# Fitting a helical minibinder to MATA-HMG

The target is MATA-HMG, a protein from the fungus Rhizophagus, and the sequence used here may represent just one domain.

Target sequence: MDSRERVAQLLYANVQNNANPNPPAVTAALNQVQPLAPPTLTPLDLLTANIINYRNWQQFDGMKVYKYACMLRAQNQRLSYPFHTITHIAVQLWNNSEPDNIKQVYRDIAEETARMYEFHHRRMNNN

The binding site runs mainly along a helix near the target's C terminus. It passes from acidic D108, E111 and E112, through R115, M116, F119 and H120, to R123, M124 and the terminal N127. Target T42, P43 and L44 form an adjoining patch.

Starting binder sequence: SKKKKKLKKELKKLANESFKELLKKARKLYKKFREKGGGNRKKLKKATRKVIKDQDKIYDKRKKKIVKKYA

A model of the two together, with the target as the first chain:
Amino acid sequence: MDSRERVAQLLYANVQNNANPNPPAVTAALNQVQPLAPPTLTPLDLLTANIINYRNWQQFDGMKVYKYACMLRAQNQRLSYPFHTITHIAVQLWNNSEPDNIKQVYRDIAEETARMYEFHHRRMNNN
Amino acid sequence: SKKKKKLKKELKKLANESFKELLKKARKLYKKFREKGGGNRKKLKKATRKVIKDQDKIYDKRKKKIVKKYA
């Protein structure tokens, strides 16, 4: 079993038992995947990566931007965690580790991205 | 009607062109943001909203001309 697959299994098991501290491998994965502060993403990054689309633009939020930031962080370090593992790590970090002022930056990026997407979407559909 | 179909097609073309212009302006703005080390995000947020607002005004003016053409 790949060590990254083991981290995914440990993370899932540890979520089931919230009373226990994270195993060292889980703690290491959280630190590796956590995006650096301050955030540098822009709405253009989200638009060009096709993260926002016709199905999600009305509910496009800071969590979706944050998940993408975590994916980029993992990619930059050449980590081979499966997508679902990175998603679980991102949710853990968002809920438990990121301060409110950092969360607000991701929410602001999401809002601006959605405004740019809306500009195009409304005009393509409001003939 | 043939006239309504042509109008719809021309407005769709305008929407695409206007969005490409918006993205070009945003790309220039965000390039500057990154060259400065990503420092002032509050200023970036304000500038982004202005770019969108200005492009909206340009779009509305062009749309009015197209609509009048097929009135």

The binder has 71 residues and meets the target with two helices. In each round, mutations are made in the running best and the result is compared with it. All structures and binding outcomes here are computational estimates, and none has been measured.

## Helix 1 and the surface around target F119

Round 1. What does K36S, in binder helix 1, do to the starting design?

Prediction: Predicted binding is weaker, so the starting design remains the running best. Neither lysine nor serine holds a contact with the target. Elsewhere, binder Y30 loses its packing against target M116 and binder K45 its packing against target D108, while binder R49 gains packing against target R115. The effect appears to be indirect.

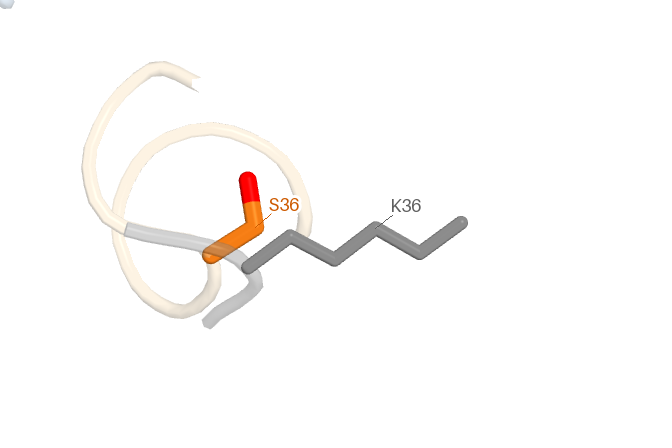
K36S, with the old side chain in gray and the new in orange; target residues, blue in close-ups, are too distant to be drawn here. These views use one predicted model apiece and draw its polar contacts as dashes; a bond that most other predictions lack is treated as absent in the text.

Round 2. D56E lengthens an acidic side chain in binder helix 2 by one carbon. What follows?

Prediction: There is a large predicted gain, and D56E is carried forward. The aspartate forms a salt bridge with target R123, whereas the glutamate lies against target F119. Binder F19 also reaches that ring, and binder N16 and K63 gain hydrogen bonds to target H120 and N127, respectively. The benefit may come from this wider adjustment of the interface more than from the charge itself.

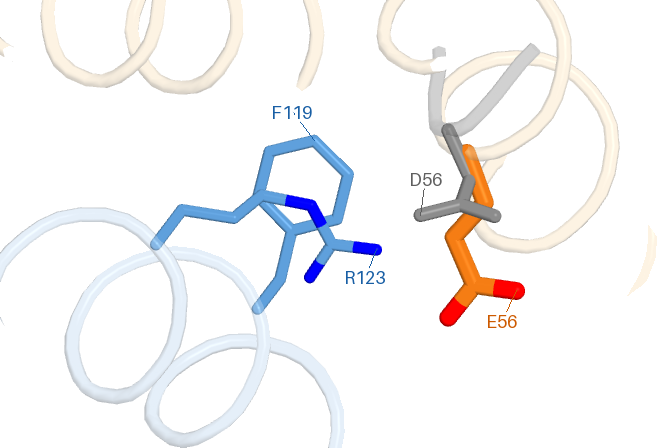
D56E with target F119 and R123.

Round 3. How does the design respond to L22W, midway along binder helix 1?

Prediction: It is expected to be a far weaker binder, and the mutation is dropped. The leucine rests against target F119. With tryptophan, the binder cannot be placed reliably on the target, so its new contacts are unknown. A plausible reading is that the bulky indole does not fit the space leucine occupies.

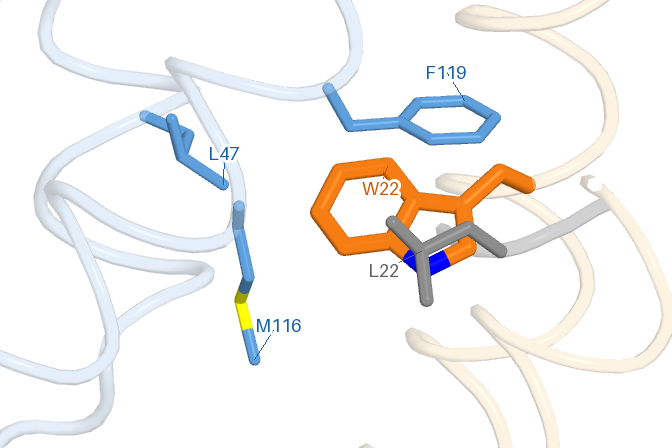
L22W with target L47, M116 and F119.

## Helix 2 and the target's charged side chains

Round 4. What comes of K12A/T48L, one mutation in each binder helix?

Prediction: Predicted binding is about the same, and neither mutation is kept. Binder position 12 still touches target M124, and binder position 48 still touches target E112. Binder L22 and A26 gain contact with target M116, and binder L23 with target L44. However, binder Y30 leaves both of those residues and binder R34 loses its salt bridge to target D45, so the changes may cancel.

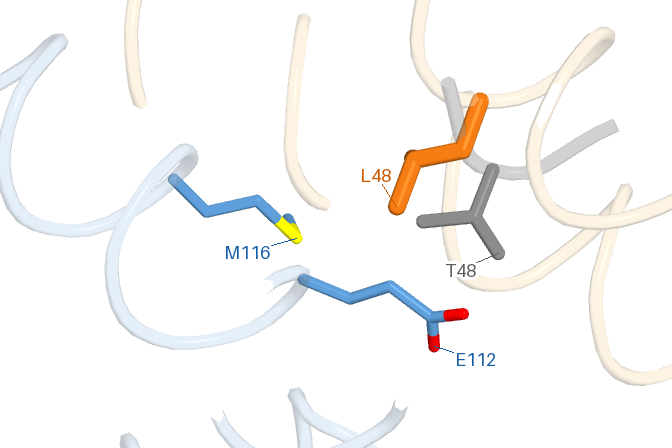
T48L with target E112 and M116.

Round 5. A15E/K45M adds a charge to binder helix 1 and removes one from helix 2. What is the effect?

Prediction: The pair gives a large predicted loss and is discarded. In the running best, binder A15 sits against target R123 and M124, while binder K45 lies along target D108 and E112 and forms a salt bridge with the former. The mutant has no dependable bound arrangement. Crowding at the alanine site or loss of the charge pair could be responsible, and this round cannot separate them.

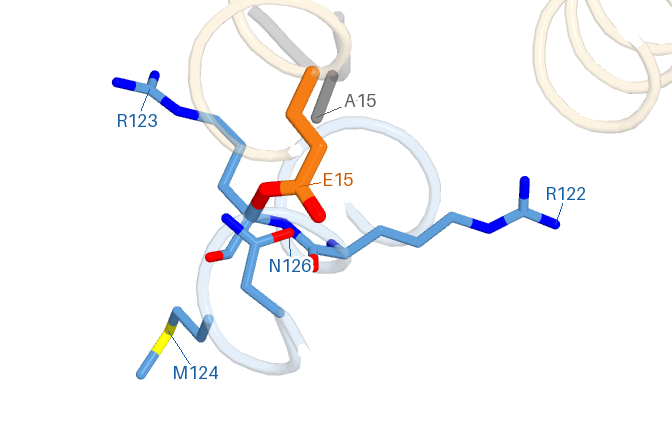
A15E with target R122, R123, M124 and N126.

Round 6. What happens when E56Q turns the binder's carboxylate into an amide of similar size?

Prediction: Predicted binding is much weaker, so E56 stays. Glutamine still lies against target F119, but two contacts gained in round 2 disappear: the hydrogen bond from binder N16 to target H120 and the packing of binder F19 against target F119. In this version of the binder, position 56 seems to influence how helix 1 is seated.

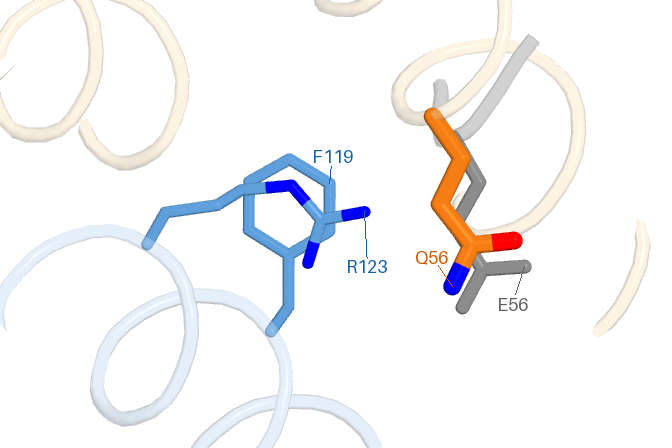
E56Q with target F119 and R123.

Round 7. How does K64A, near the end of binder helix 2, compare with the running best?

Prediction: The two are level in predicted binding, and the lysine is retained. Neither side chain makes a lasting contact with the target, which probably explains the indifference.

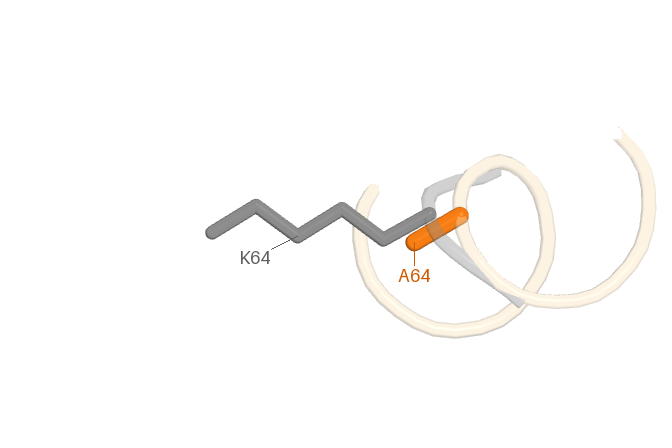
K64A, with no target residue near enough to be drawn.

Round 8. T48V/R49F makes two neighbors in binder helix 2 nonpolar. How does it fare?

Prediction: Predicted binding is stronger, and both mutations join D56E in the running best. Valine touches target E112, as threonine does. The arginine forms a salt bridge with target E111 but sits near the positive target R115, whereas phenylalanine lies across target E111 and E112.

Elsewhere, binder F19 reaches target M116, binder L23 reaches target L44, and binder Y30 gains a hydrogen bond to target E112. Binder R34 loses its salt bridge to target D45, and binder R41 its hydrogen bonds to the backbone of target P39 and L41. Relieving repulsion and covering the glutamates' carbon stems may outweigh those losses, although neither mutation can be credited alone.

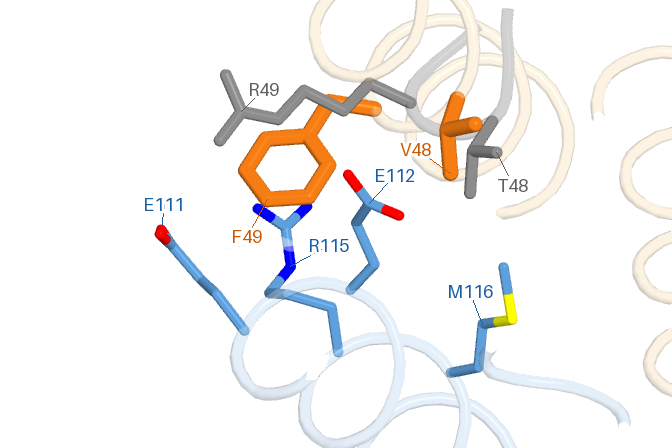
T48V/R49F with target E111, E112, R115 and M116.

## Toward target H120, R123 and M124

Round 9. What does F19Y do by adding a hydroxyl to a ring in binder helix 1?

Prediction: Predicted binding hardly changes, and the phenylalanine stays. Tyrosine keeps the contacts with target F119 and H120 but gives up target M116, which binder L22 and A26 now touch. Those neighbors may make up the difference.

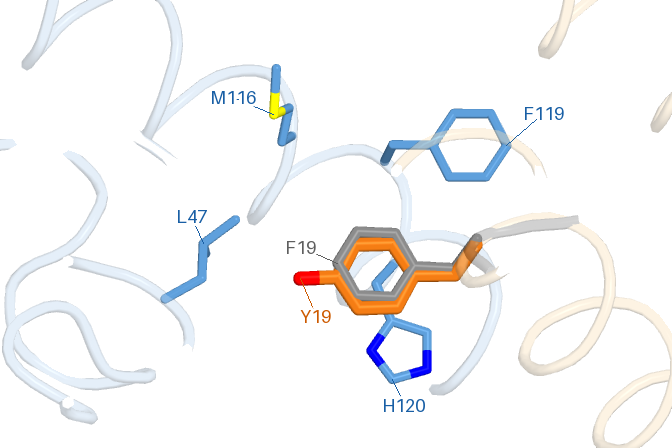
F19Y with target L47, M116, F119 and H120.

Round 10. Y59F removes a hydroxyl from a ring in binder helix 2. What is the result?

Prediction: It is expected to bind about equally well and is not adopted. Either ring rests against target R123, suggesting that the hydroxyl contributes little.

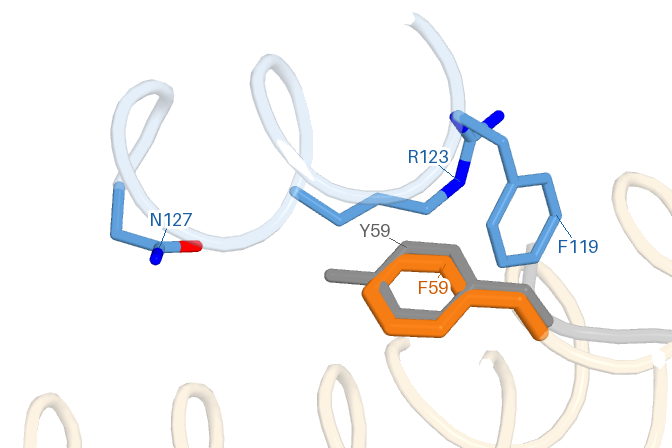
Y59F with target F119, R123 and N127.

Round 11. What follows from K6E, a charge reversal near the binder's N terminus?

Prediction: There is no clear predicted gain or loss, so the running best stands. Neither residue engages the target consistently, and the charge is probably too remote to matter.

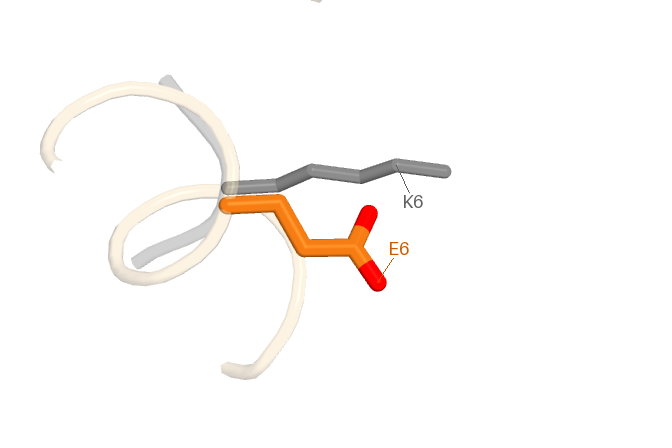
K6E, with no target residue close enough to appear.

Round 12. How does the interface respond when A15V adds a branched side chain to binder helix 1?

Prediction: Predicted binding holds steady, and the alanine is kept. Valine preserves the contacts with target R123 and M124 and adds target H120, while binder N16 loses touch with target M124. There seems to be room for a slightly larger nonpolar group, but no net reward.

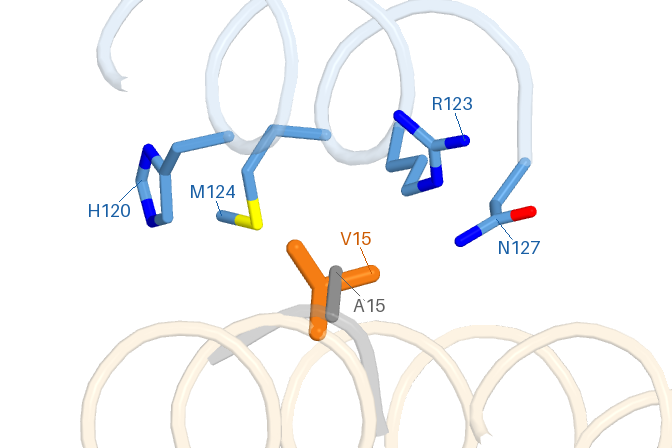
A15V with target H120, R123, M124 and N127.

Round 13. What is the effect of K12R/Y59H, which exchanges a basic side chain and a ring in the binder?

Prediction: The pair is about neutral for predicted binding and is set aside. Arginine takes over lysine's contact with target M124, and histidine takes over tyrosine's with target R123. Binder K8 gains a contact with target N127, without evident benefit.

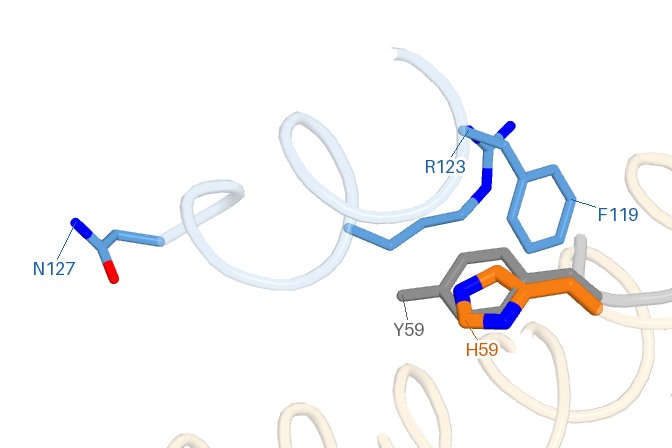
Y59H with target F119, R123 and N127.

Round 14. What if the same histidine comes with a mutation in binder helix 1, as R34A/Y59H?

Prediction: Binding is expected to be much the same, and neither mutation is carried forward. Binder R34 has had no stable target partner since round 8, and alanine finds none either. Histidine again lies against target R123, and binder N16 loses its contact with target M124 at no apparent cost.

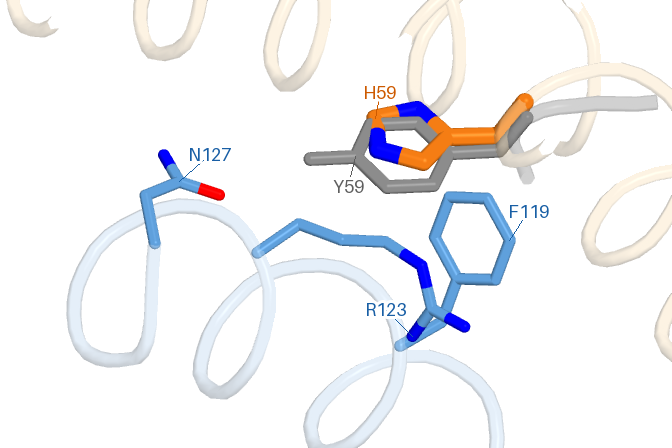
Y59H beside target F119, R123 and N127.

## The flank of target F119 and the rim of the site

Round 15. What does the charge reversal E56K do in binder helix 2?

Prediction: Predicted binding is essentially unchanged, and the glutamate stays. Lysine keeps the packing against target F119, although its charge comes near the positive target R115. The carbon chain of either residue may be enough here. The contacts do not explain why lysine is tolerated when glutamine in round 6 is not, but the binder now carries T48V/R49F, which may make it less sensitive at this position.

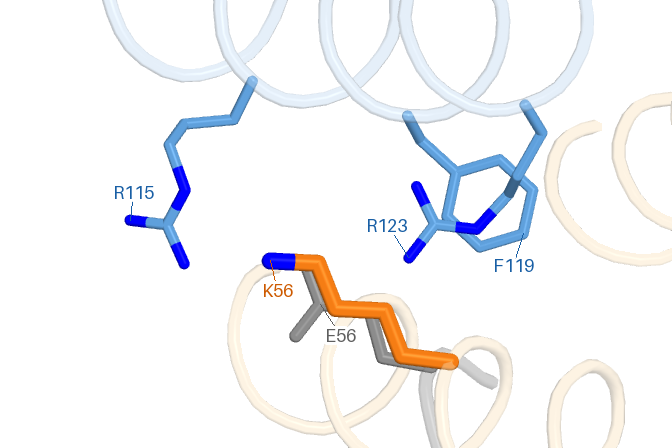
E56K with target R115, F119 and R123.

Round 16. How does K63R, near the end of binder helix 2, affect the design?

Prediction: It makes no real difference to predicted binding and is not kept. In the current running best, the lysine no longer holds the hydrogen bond seen in round 2. Arginine only grazes target N126 and N127, probably too lightly to count.

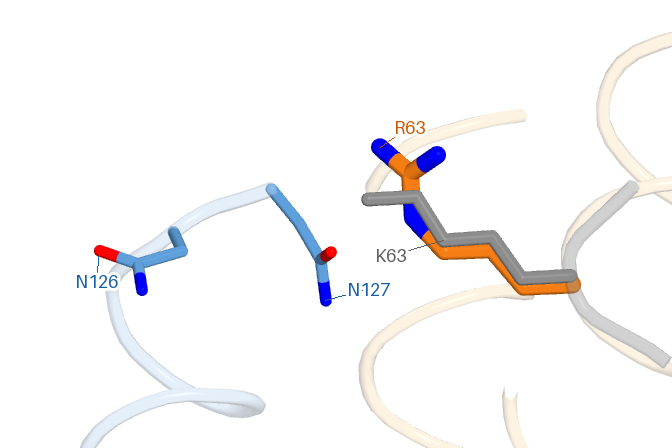
K63R with target N126 and N127.

Round 17. Q55E/E56V shifts a negative charge along binder helix 2 and puts valine in its place. What results?

Prediction: The mutant is expected to be a comparable binder, so the running best is unchanged. Both positions still lie against target F119, while target M116 loses contact with binder I52 and gains it with binder L22. Together with round 15, this suggests that binder position 56 need not be acidic in this background, although the new glutamate next door could be compensating.

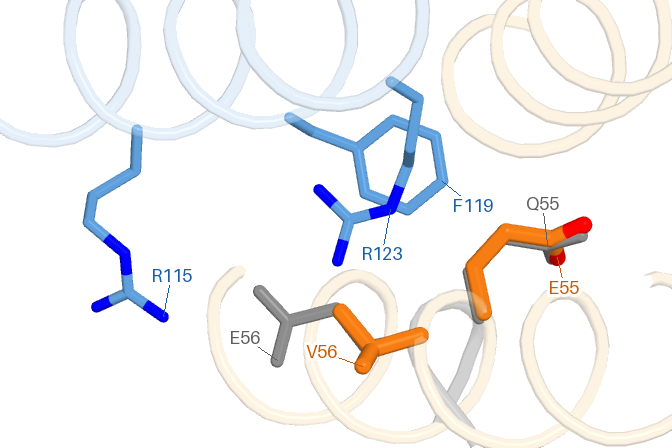
Q55E/E56V with target R115, F119 and R123.

Round 18. What comes of replacing two leucines in binder helix 1 with L11K/L23I?

Prediction: Predicted binding stays about level, and both leucines remain. Binder L11 rests against target N127, which lysine only brushes, while isoleucine preserves the contact of binder L23 with target L44. Close packing on the target's terminal residue seems to matter little.

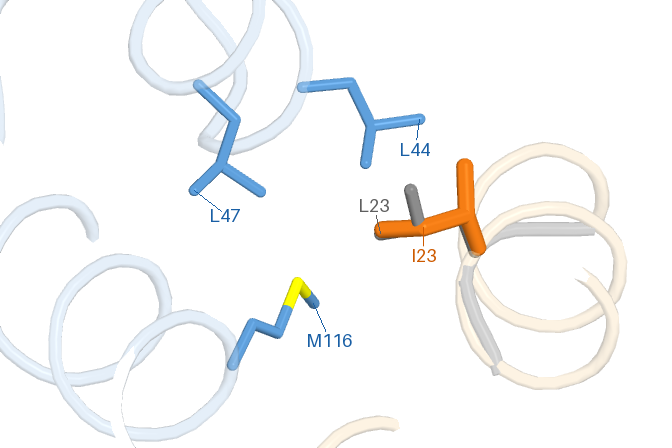
L23I with target L44, L47 and M116.

## The interface as a whole

The best design overall carries T48V/R49F/D56E and is expected to be a far stronger binder than the starting design.

Final binder sequence: SKKKKKLKKELKKLANESFKELLKKARKLYKKFREKGGGNRKKLKKAVFKVIKDQEKIYDKRKKKIVKKYA

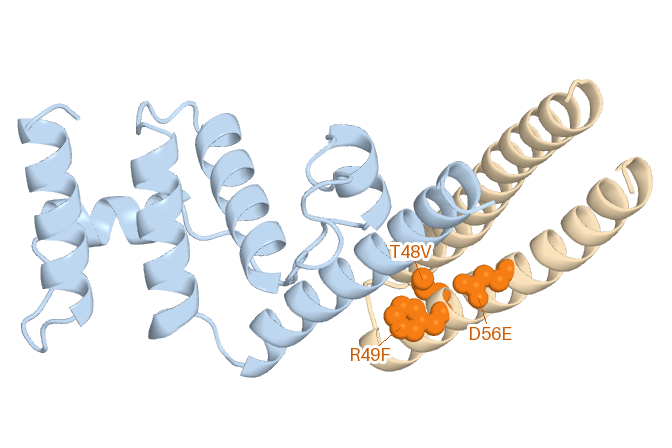
The whole final complex, with the target in pale blue, the binder in pale orange and the side chains of T48V/R49F/D56E as orange spheres.

The predictions favor a binder that covers target M116 and F119 with well-fitted side chains. Binder S18, F19, L22, Q55 and E56 surround target F119, binder F19, Y30 and I52 meet target M116, and binder N16 adds a hydrogen bond to target H120. On the binder, position 19 accepts phenylalanine or tyrosine, and position 22 suits leucine. Glutamate is the best-supported choice at position 56, where it does far better than aspartate or glutamine, though lysine matches it once T48V/R49F is present.

At the target's acidic patch, the predictions favor a mix of nonpolar cover and complementary charge. Binder V48 and F49, introduced together, provide the cover, while binder R41 and K45 form salt bridges and binder Y30 a hydrogen bond. Near target R123, a small nonpolar residue serves at binder position 15, and each ring tried serves at binder position 59. Mutations at the binder's outlying positions 6, 11, 12, 63 and 64 change little.

The binder changes to avoid, by these predictions, are tryptophan at position 22, the A15E/K45M pair and, at least without T48V/R49F, aspartate or glutamine at position 56. K36S is also unfavorable in the starting design, so a position without target contacts is not automatically free to change.